# Editing a nanobody against a bacterial cupin

A lysine sits just beyond a strand of our target, a bacterial cupin domain-containing protein, and the starting nanobody surrounds it with acidic and hydroxyl-bearing side chains. Nearby, the nanobody's CDR3 loop pairs with the target's first strand.

Target sequence: MVVEFRFAEKGAEGKLHHHPHIQSTYVKSGRFEFSVDGEKTIVKAGDSFVIPSNVVHGCVCLEPGELIDSFTPRRDDFLV

Starting nanobody: QVQLQESGGGLVQAGGSLRLSCAVSGSDGTIKELDWYRQAPGKQRELVASLYGDGSTDYADSVKGRFTITRDNAKNTVYLQMNSLKPEDTAVYYCHALLKKIGRRLIMEYYWGQGTQVTVSS

Backbone model:
Amino acid sequence: MVVEFRFAEKGAEGKLHHHPHIQSTYVKSGRFEFSVDGEKTIVKAGDSFVIPSNVVHGCVCLEPGELIDSFTPRRDDFLV
Amino acid sequence: QVQLQESGGGLVQAGGSLRLSCAVSGSDGTIKELDWYRQAPGKQRELVASLYGDGSTDYADSVKGRFTITRDNAKNTVYLQMNSLKPEDTAVYYCHALLKKIGRRLIMEYYWGQGTQVTVSS
């Protein structure tokens, strides 16, 4: 399952959370500070990474942009 | 153009009540998550309350039992009922929303409101 996450403004936040689904994130545009298992990393357009199952993660938008997230298995909670 | 518009702020005496509204316009999406934050002068912005798409809620300890977050799906509006207000509740209150659009593309969008001032006098 692929989901587009759009951040219109600097300071917009994806709050810390976890889920059993494995997440692959591609940064389509912008810049973000990601927190993954307590480690912070700055990512920008063209970067990609994997968040393993149930690893706590979140982000803060540093420059407006878009993330493309792929989830396995499908995020059925997004479909209701 | 998507807009989050807060309203309902103002001046109130300690022990009083206010109801804040966050109205979402310019989107055909649904509210997946709506958060209320507040920022007092000289302090960091803090999370106050959250409402999720499944109807569950979460509150900061400092406001539990006094604040209630609710939703009117027909108006695409989320409310924060603030009771038993204290001078320490004085801040600019911001809504922050995650909007979901389901179609050929599943799109999640984050937005901030402009803020509304709440002032609680002793």
């Amino acid at each position: 399952m692929v989901v587009e996450f759009r951040f219109a403004e600097k300071g917009a936040e994806g709050k810390l959370h976890h889920h059993p689904h494995i997440q692959s994130t591609y940064v389509k545009s912008g810049r973000f500070e990601f927190s993954v298992d307590g480690e912070k990393t700055i990512v920008k357009a063209g970067d990609s990474f994997v968040i393993p199952s149930n690893v706590v993660h979140g982000c803060v938008c540093l420059e407006p942009g878009e993330l493309i997230d792929s989830f396995t298995p499908r995020r059925d909670d997004f479909l209701v | 153009q998507v807009q989050l518009q807060e309203s309902g702020g103002g001046l109130v005496q300690a022990g009083g009540s206010l109801r804040l509204s966050c109205a979402v316009s310019g989107s055909d999406g649904t509210i997946k998550e709506l958060d209320w934050y507040r920022q007092a002068p000289g302090k960091q912005r803090e999370l106050v309350a959250s409402l999720y798409g499944d109807g569950s809620t979460d509150y900061a300890d400092s406001v539990k039992g006094r604040f209630t977050i609710t939703r009117d799906n027909a108006k695409n509006t989320v409310y924060l009922q603030m009771n038993s207000l204290k001078p320490e509740d004085t801040a600019v209150y911001y809504c922050h929303a995650l909007l979901k659009k389901i179609g050929r593309r599943l799109i999640m969008e984050y937005y901030w409101g402009q803020g509304t001032q709440v002032t609680v006098s002793s």

Every structure and binding effect here is a computed estimate, plausible perhaps, but never measured. Numbering is sequential along each chain, without an antibody scheme. All edits are to the nanobody, and each variant is compared with the current lead, initially the starting design.

## p.Glu109Asp

In CDR3, Glu109 forms a salt bridge with target Arg6. Shorten it, and binding stays about equal: true or false?

True, as predicted, so the lead stands. Aspartate keeps the bridge, suggesting that either acid can reach.

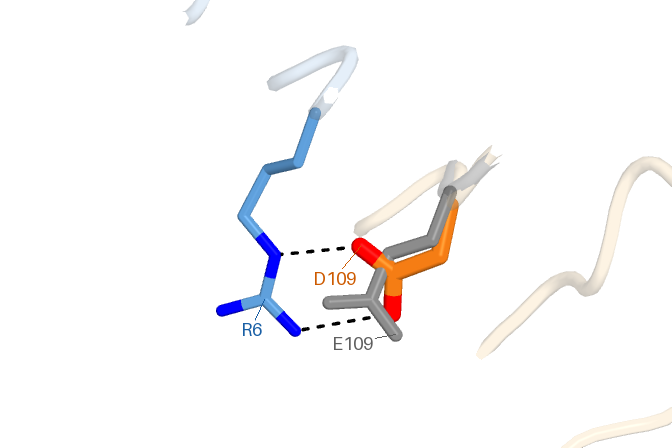
The p.Glu109Asp edit beside target Arg6, with the old side chain gray, the new one orange and the target blue. These views use one predicted model apiece and draw its polar contacts as dashes; the text goes by what most predictions agree on, which may be fewer bonds.

## p.Lys32Ile

In CDR1, Lys32 rests against target Phe78. Does isoleucine hold on more tightly?

Seemingly not; the modelled grip is similar, and lysine stays. Isoleucine meets the same ring, perhaps simply standing in for lysine's hydrocarbon stem.

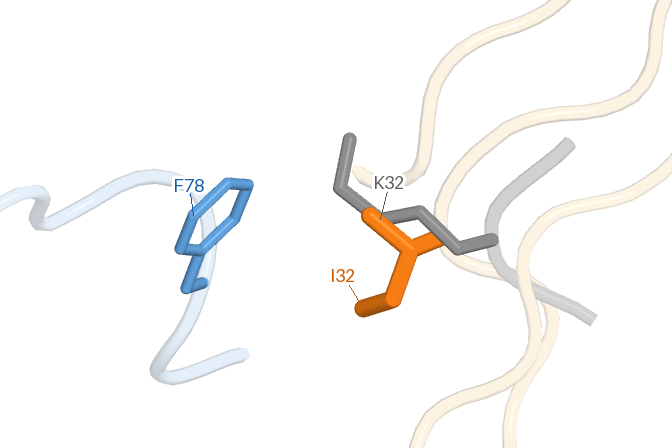
The p.Lys32Ile edit beside target Phe78.

## p.Tyr52Trp, p.Ile107Asp and p.Glu109Asp

Tyr52 in CDR2 hydrogen-bonds to target Lys15, Ile107 lies against target Glu4 and Arg6, and Glu109 pairs with that arginine. Could you tell me whether these edits are likely to hurt?

Yes, predicted binding weakens, and they are dropped. Trp52 touches target Lys15 and His17 without the hydrogen bond, while Asp107 brings negative charge near target Glu4. Either could be responsible; Asp109 keeps its bridge and is neutral alone.

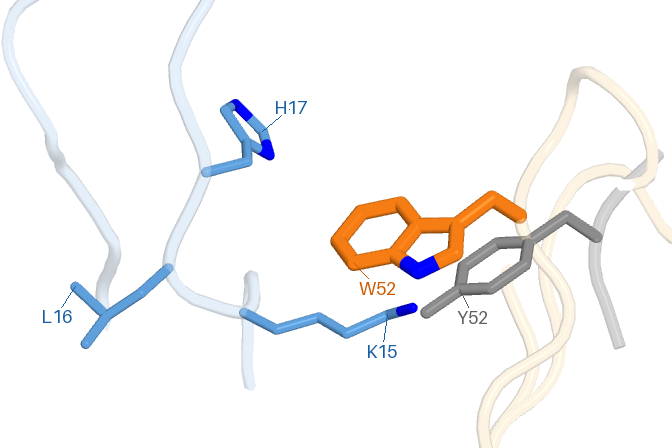
The p.Tyr52Trp edit with target Lys15, Leu16 and His17.

## p.Arg105Lys

Arg105 in CDR3 bridges to target Glu4, close to the positive target Arg6. Would you agree that lysine binds about equally?

The prediction says so, and arginine stays. Lysine preserves both the attraction and the repulsion, which probably explains the tie.

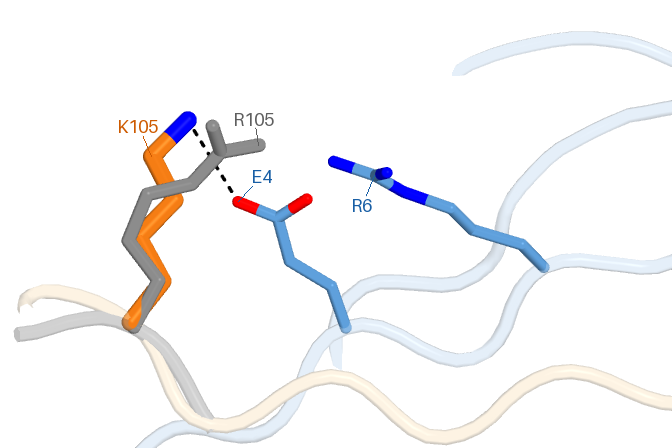
The p.Arg105Lys edit with target Glu4 and Arg6.

## p.His96Leu

At the base of CDR3, His96 touches target Glu13 and hydrogen-bonds to its backbone. Does leucine tighten the grip?

Seemingly yes: predicted binding improves, making this the current lead. Leu96 settles against target Ala12, as does binder Tyr110, and binder Trp112 shifts its hydrogen bond from target Gly11 to Glu9. A better nonpolar fit may outweigh the lost bonds.

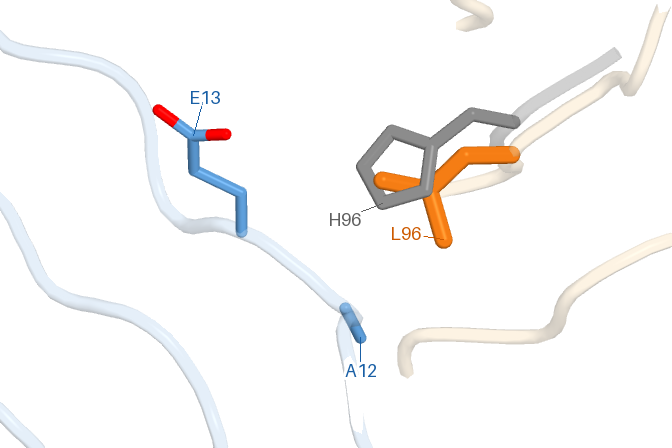
The p.His96Leu edit with target Ala12 and Glu13.

## p.Ile107Thr, p.Glu109Asp and p.Tyr110Phe

Ile107 contacts target Glu4 and Arg6, Glu109 bridges to that arginine, and Tyr110 lies against target Phe7, Ala12 and Glu13. Would you expect these edits to hurt?

Yes, predicted binding falls sharply, and the lead stands. Thr107 and Asp109 keep their partners, while Phe110 exchanges target Ala12 for Phe5 and Gly14. Added polarity at 107 or the shifted ring might be costly, but neither is isolated.

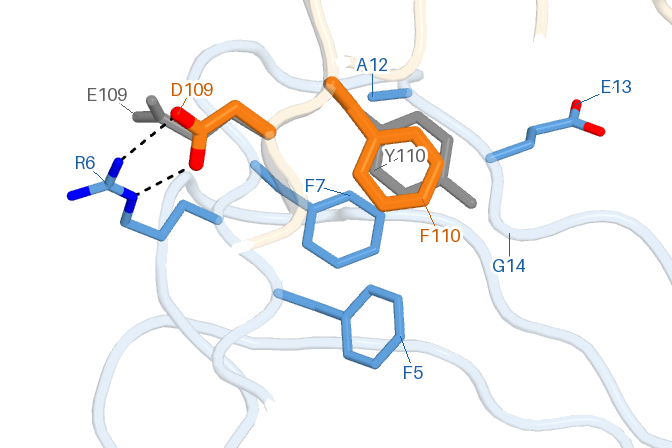
The p.Tyr110Phe and p.Glu109Asp edits with target Phe5, Arg6, Phe7 and Ala12 to Gly14.

## p.Lys32Tyr

Lys32 still leans on target Phe78. Tyrosine here binds about equally: true or false?

False; it is predicted to bind better, and joins Leu96 in the current lead. Tyr32 meets the same phenylalanine, and binder Met108 gains contact with target Val3, although binder Glu33 loses its bridge to target Lys15. An aromatic partner may suit that ring better than lysine or isoleucine does.

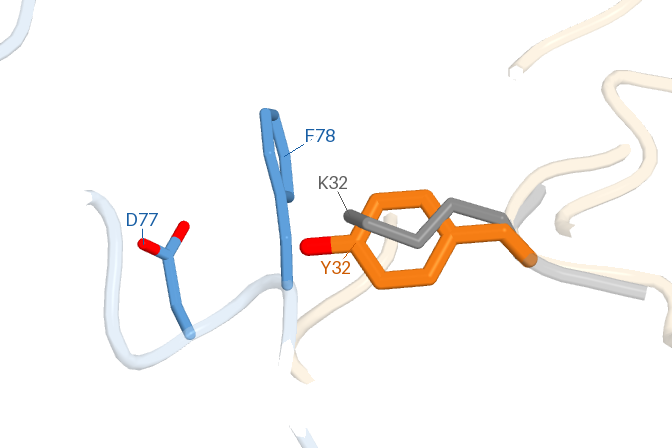
The p.Lys32Tyr edit with target Asp77 and Phe78.

## p.Asp35Ser

Asp35 in CDR1 forms a salt bridge with target Lys15. Does serine hold more tightly?

Seemingly not; the computed grip loosens, so aspartate stays. Serine hydrogen-bonds to the lysine, probably a poor substitute for an opposite charge.

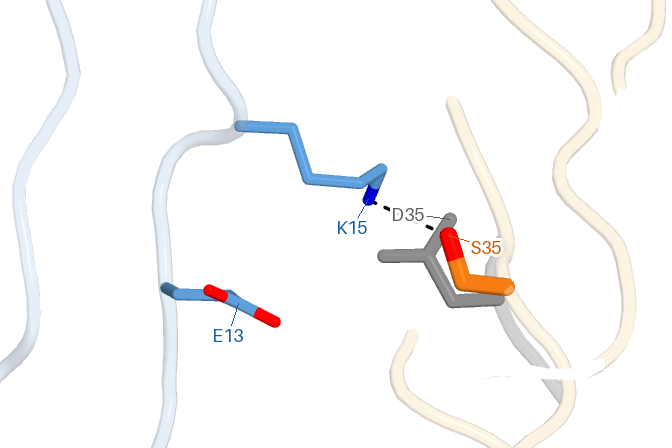
The p.Asp35Ser edit with target Glu13 and Lys15.

## p.Leu96Ile

Leu96 sits against target Ala12. Can you say whether its isomer is likely to hurt?

Yes, the predicted loss is large, and leucine stays. Ile96 finds no lasting contact, and binder Tyr110 and Tyr111 lose their contacts with target Ala8. Branching nearer the backbone may spoil the local fit.

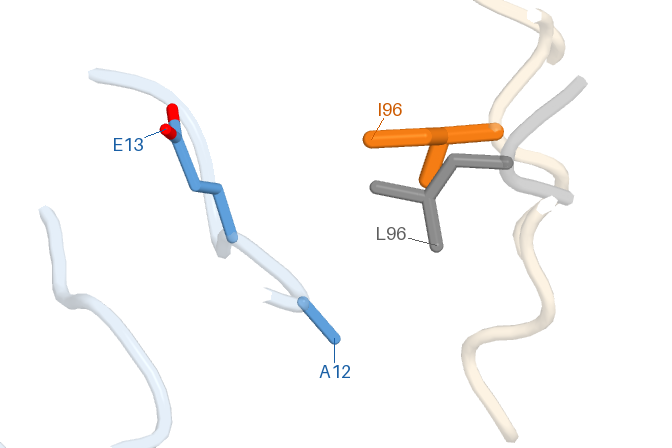
The p.Leu96Ile edit with target Ala12 and Glu13.

## p.Tyr110Trp

Tyr110 touches target Phe7, Ala12 and Glu13, and its backbone bonds to target Arg6 and Ala8. Is it true that a larger ring binds about equally?

True in the model, so tyrosine stays. Tryptophan keeps these contacts and adds target Gly14, apparently finding room but little benefit.

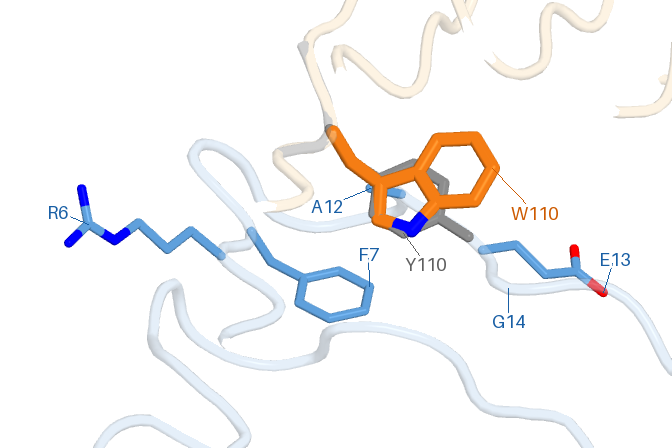
The p.Tyr110Trp edit with target Arg6, Phe7 and Ala12 to Gly14.

## p.Asp35Glu

Asp35 pairs its charge with target Lys15. Does a longer acid grip better?

Seemingly not; predicted binding weakens, and aspartate stays. Glu35 touches the lysine without a salt bridge and, as with serine, binder Tyr110 loses its backbone bond to target Ala8. Placement of the charge seems to matter.

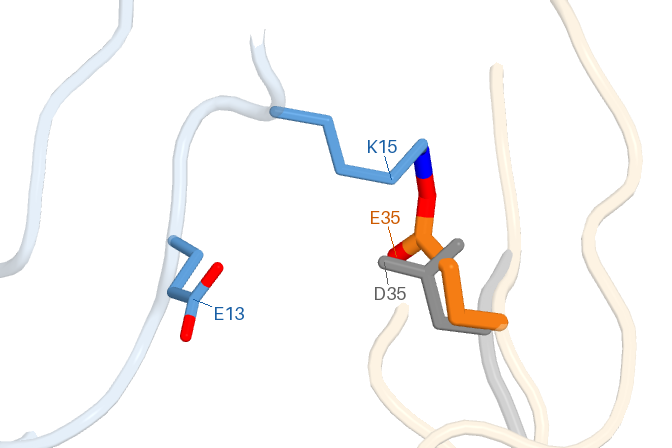
The p.Asp35Glu edit with target Glu13 and Lys15.

## p.Ile102Leu, p.Leu106Ile and p.Glu109Asp

In CDR3, Ile102 touches target Leu79, and Leu106 touches target Met1, Val3 and Phe78. Glu109 now meets target Arg6 without a salt bridge. Would you expect harm from editing all three?

No, they are predicted to help, and all enter the current lead. Leu102 keeps its partner, Ile106 gives up target Phe78, and Asp109 restores the bridge. That bridge or subtler packing may contribute, but the credit belongs to the set.

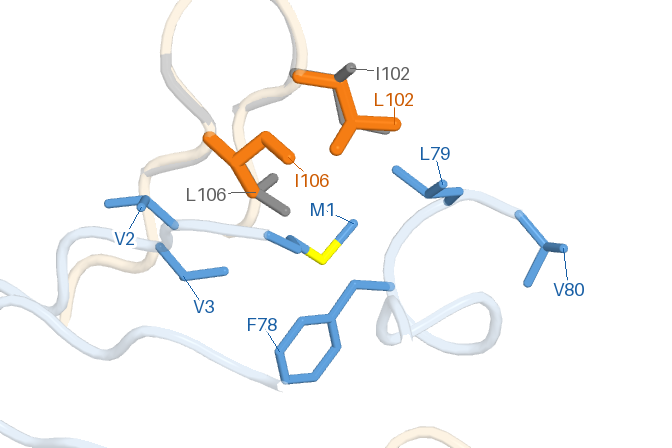
The p.Leu106Ile and p.Ile102Leu edits with target Met1 to Val3 and Phe78 to Val80.

## p.Met108Tyr

Met108 nestles among target Val3, Phe5 and Phe78. Tyrosine binds about equally: true or false?

False; predicted binding is worse, and methionine stays. Tyr108 keeps those neighbours and bonds to the backbone of target Phe78, while binder Lys100 loses its own bond there. A flexible, nonpolar chain may fit more comfortably.

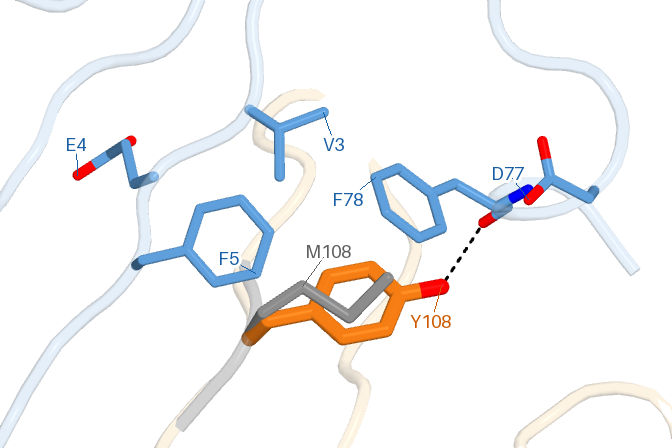
The p.Met108Tyr edit with target Val3 to Phe5, Asp77 and Phe78.

## p.Ile106Tyr

Ile106 lies against target Met1 and Val3. Does tyrosine hold more tightly?

Seemingly not; the modelled grip is similar, and isoleucine stays. Tyr106 also reaches target Leu79, so the position appears to tolerate bulk without rewarding it.

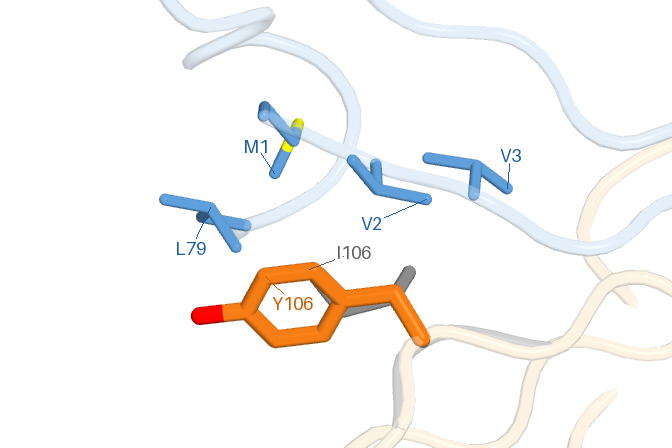
The p.Ile106Tyr edit with target Met1 to Val3 and Leu79.

## p.Ile106Glu, p.Asp109Glu and p.Tyr110Trp

Ile106 covers target Met1 and Val3, Asp109 bridges to target Arg6, and Tyr110 meets target Phe7, Ala12 and Glu13. Could you judge whether these edits hurt?

Yes, predicted binding drops steeply, and the lead stands. Glu106 puts charge against nonpolar residues, Glu109 loses the bridge, and Trp110 leaves target Glu13. Tryptophan alone is tolerated in an earlier lead, so the acids are likelier, though unproven, causes.

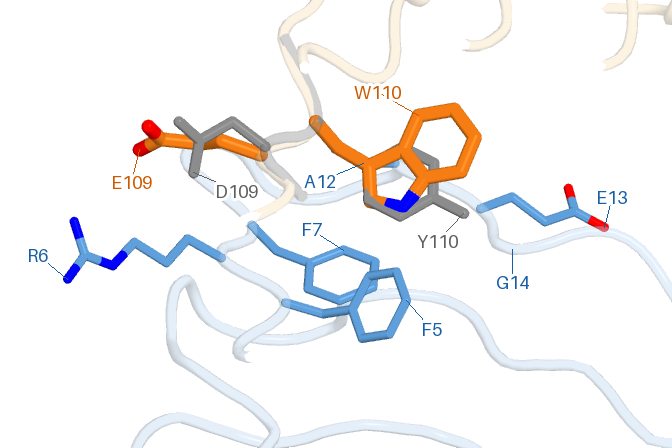
The p.Tyr110Trp and p.Asp109Glu edits with target Phe5 to Phe7 and Ala12 to Gly14.

## p.Leu102Ala, p.Ile106Met and p.Ile107Val

Leu102 touches target Leu79, Ile106 target Met1 and Val3, and Ile107 target Glu4 and Arg6. Does this variant grip more tightly?

Seemingly not; its computed grip loosens, and it is dropped. Ala102 has no stable partner, Met106 trades target Met1 for Phe78, and Val107 keeps its contacts. Lost nonpolar surface is a plausible cause, though no edit is isolated.

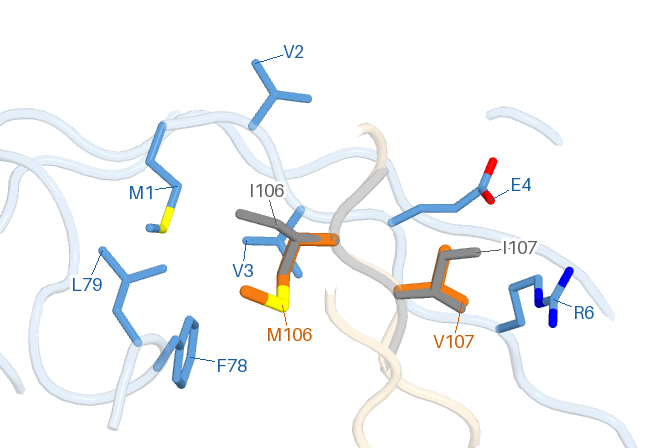
The p.Ile106Met and p.Ile107Val edits with target Met1 to Glu4, Arg6, Phe78 and Leu79.

## p.Lys101Arg

Lys101 in CDR3 sits near the like-charged target Arg6. Arginine binds about equally: true or false?

True, by prediction, so lysine stays. The positive charges remain close, presumably leaving any repulsion unchanged.

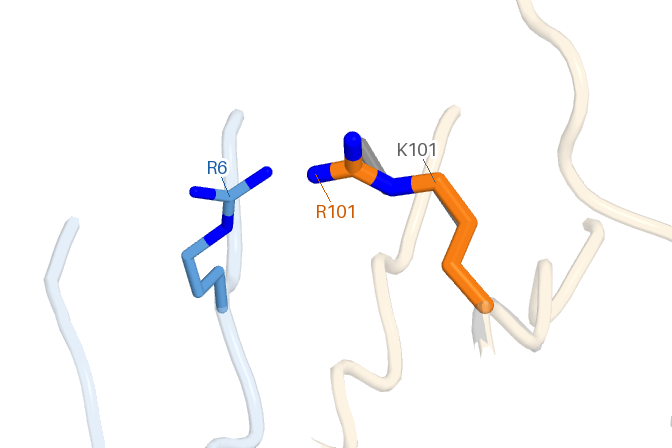
The p.Lys101Arg edit beside target Arg6.

## What does this target want?

The best design carries p.Lys32Tyr, p.His96Leu, p.Ile102Leu, p.Leu106Ile and p.Glu109Asp. It is predicted to bind far better than the start, with a confidently modelled interface.

Final nanobody: QVQLQESGGGLVQAGGSLRLSCAVSGSDGTIYELDWYRQAPGKQRELVASLYGDGSTDYADSVKGRFTITRDNAKNTVYLQMNSLKPEDTAVYYCLALLKKLGRRIIMDYYWGQGTQVTVSS

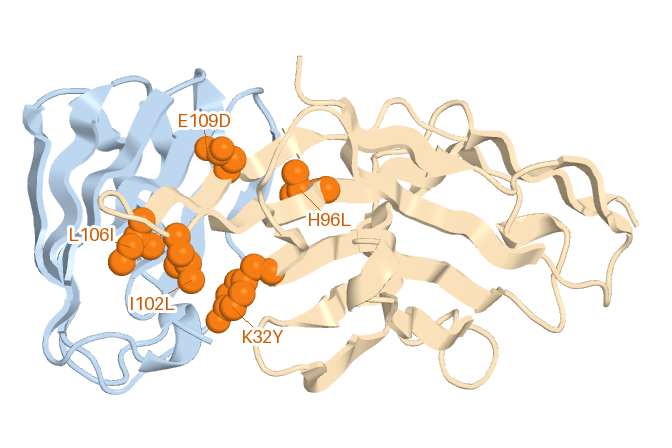
The final complex, with the target pale blue, the binder pale orange and the changed side chains as orange spheres.

The predictions favor a CDR3 whose backbone pairs with target Glu4 and Arg6 through binder positions 106, 108 and 110. Around that pairing they favor nonpolar side chains: Leu102 against target Leu79, Ile106 or a tyrosine over target Met1 and Val3, Ile107 along the strand, and flexible Met108 among target Val3, Phe5 and Phe78. They also prefer leucine at 96 against target Ala12, tyrosine at 32 against target Phe78, and tyrosine or tryptophan at 110.

For the target's positive charges, the predictions favor short acids: Asp35 for target Lys15 and, less certainly, Asp109 for target Arg6. They argue against isoleucine at 96, tyrosine at 108, and serine or glutamate at 35. On the weaker evidence of combined edits, they also discourage acids at 106 or 107 and trimming position 102.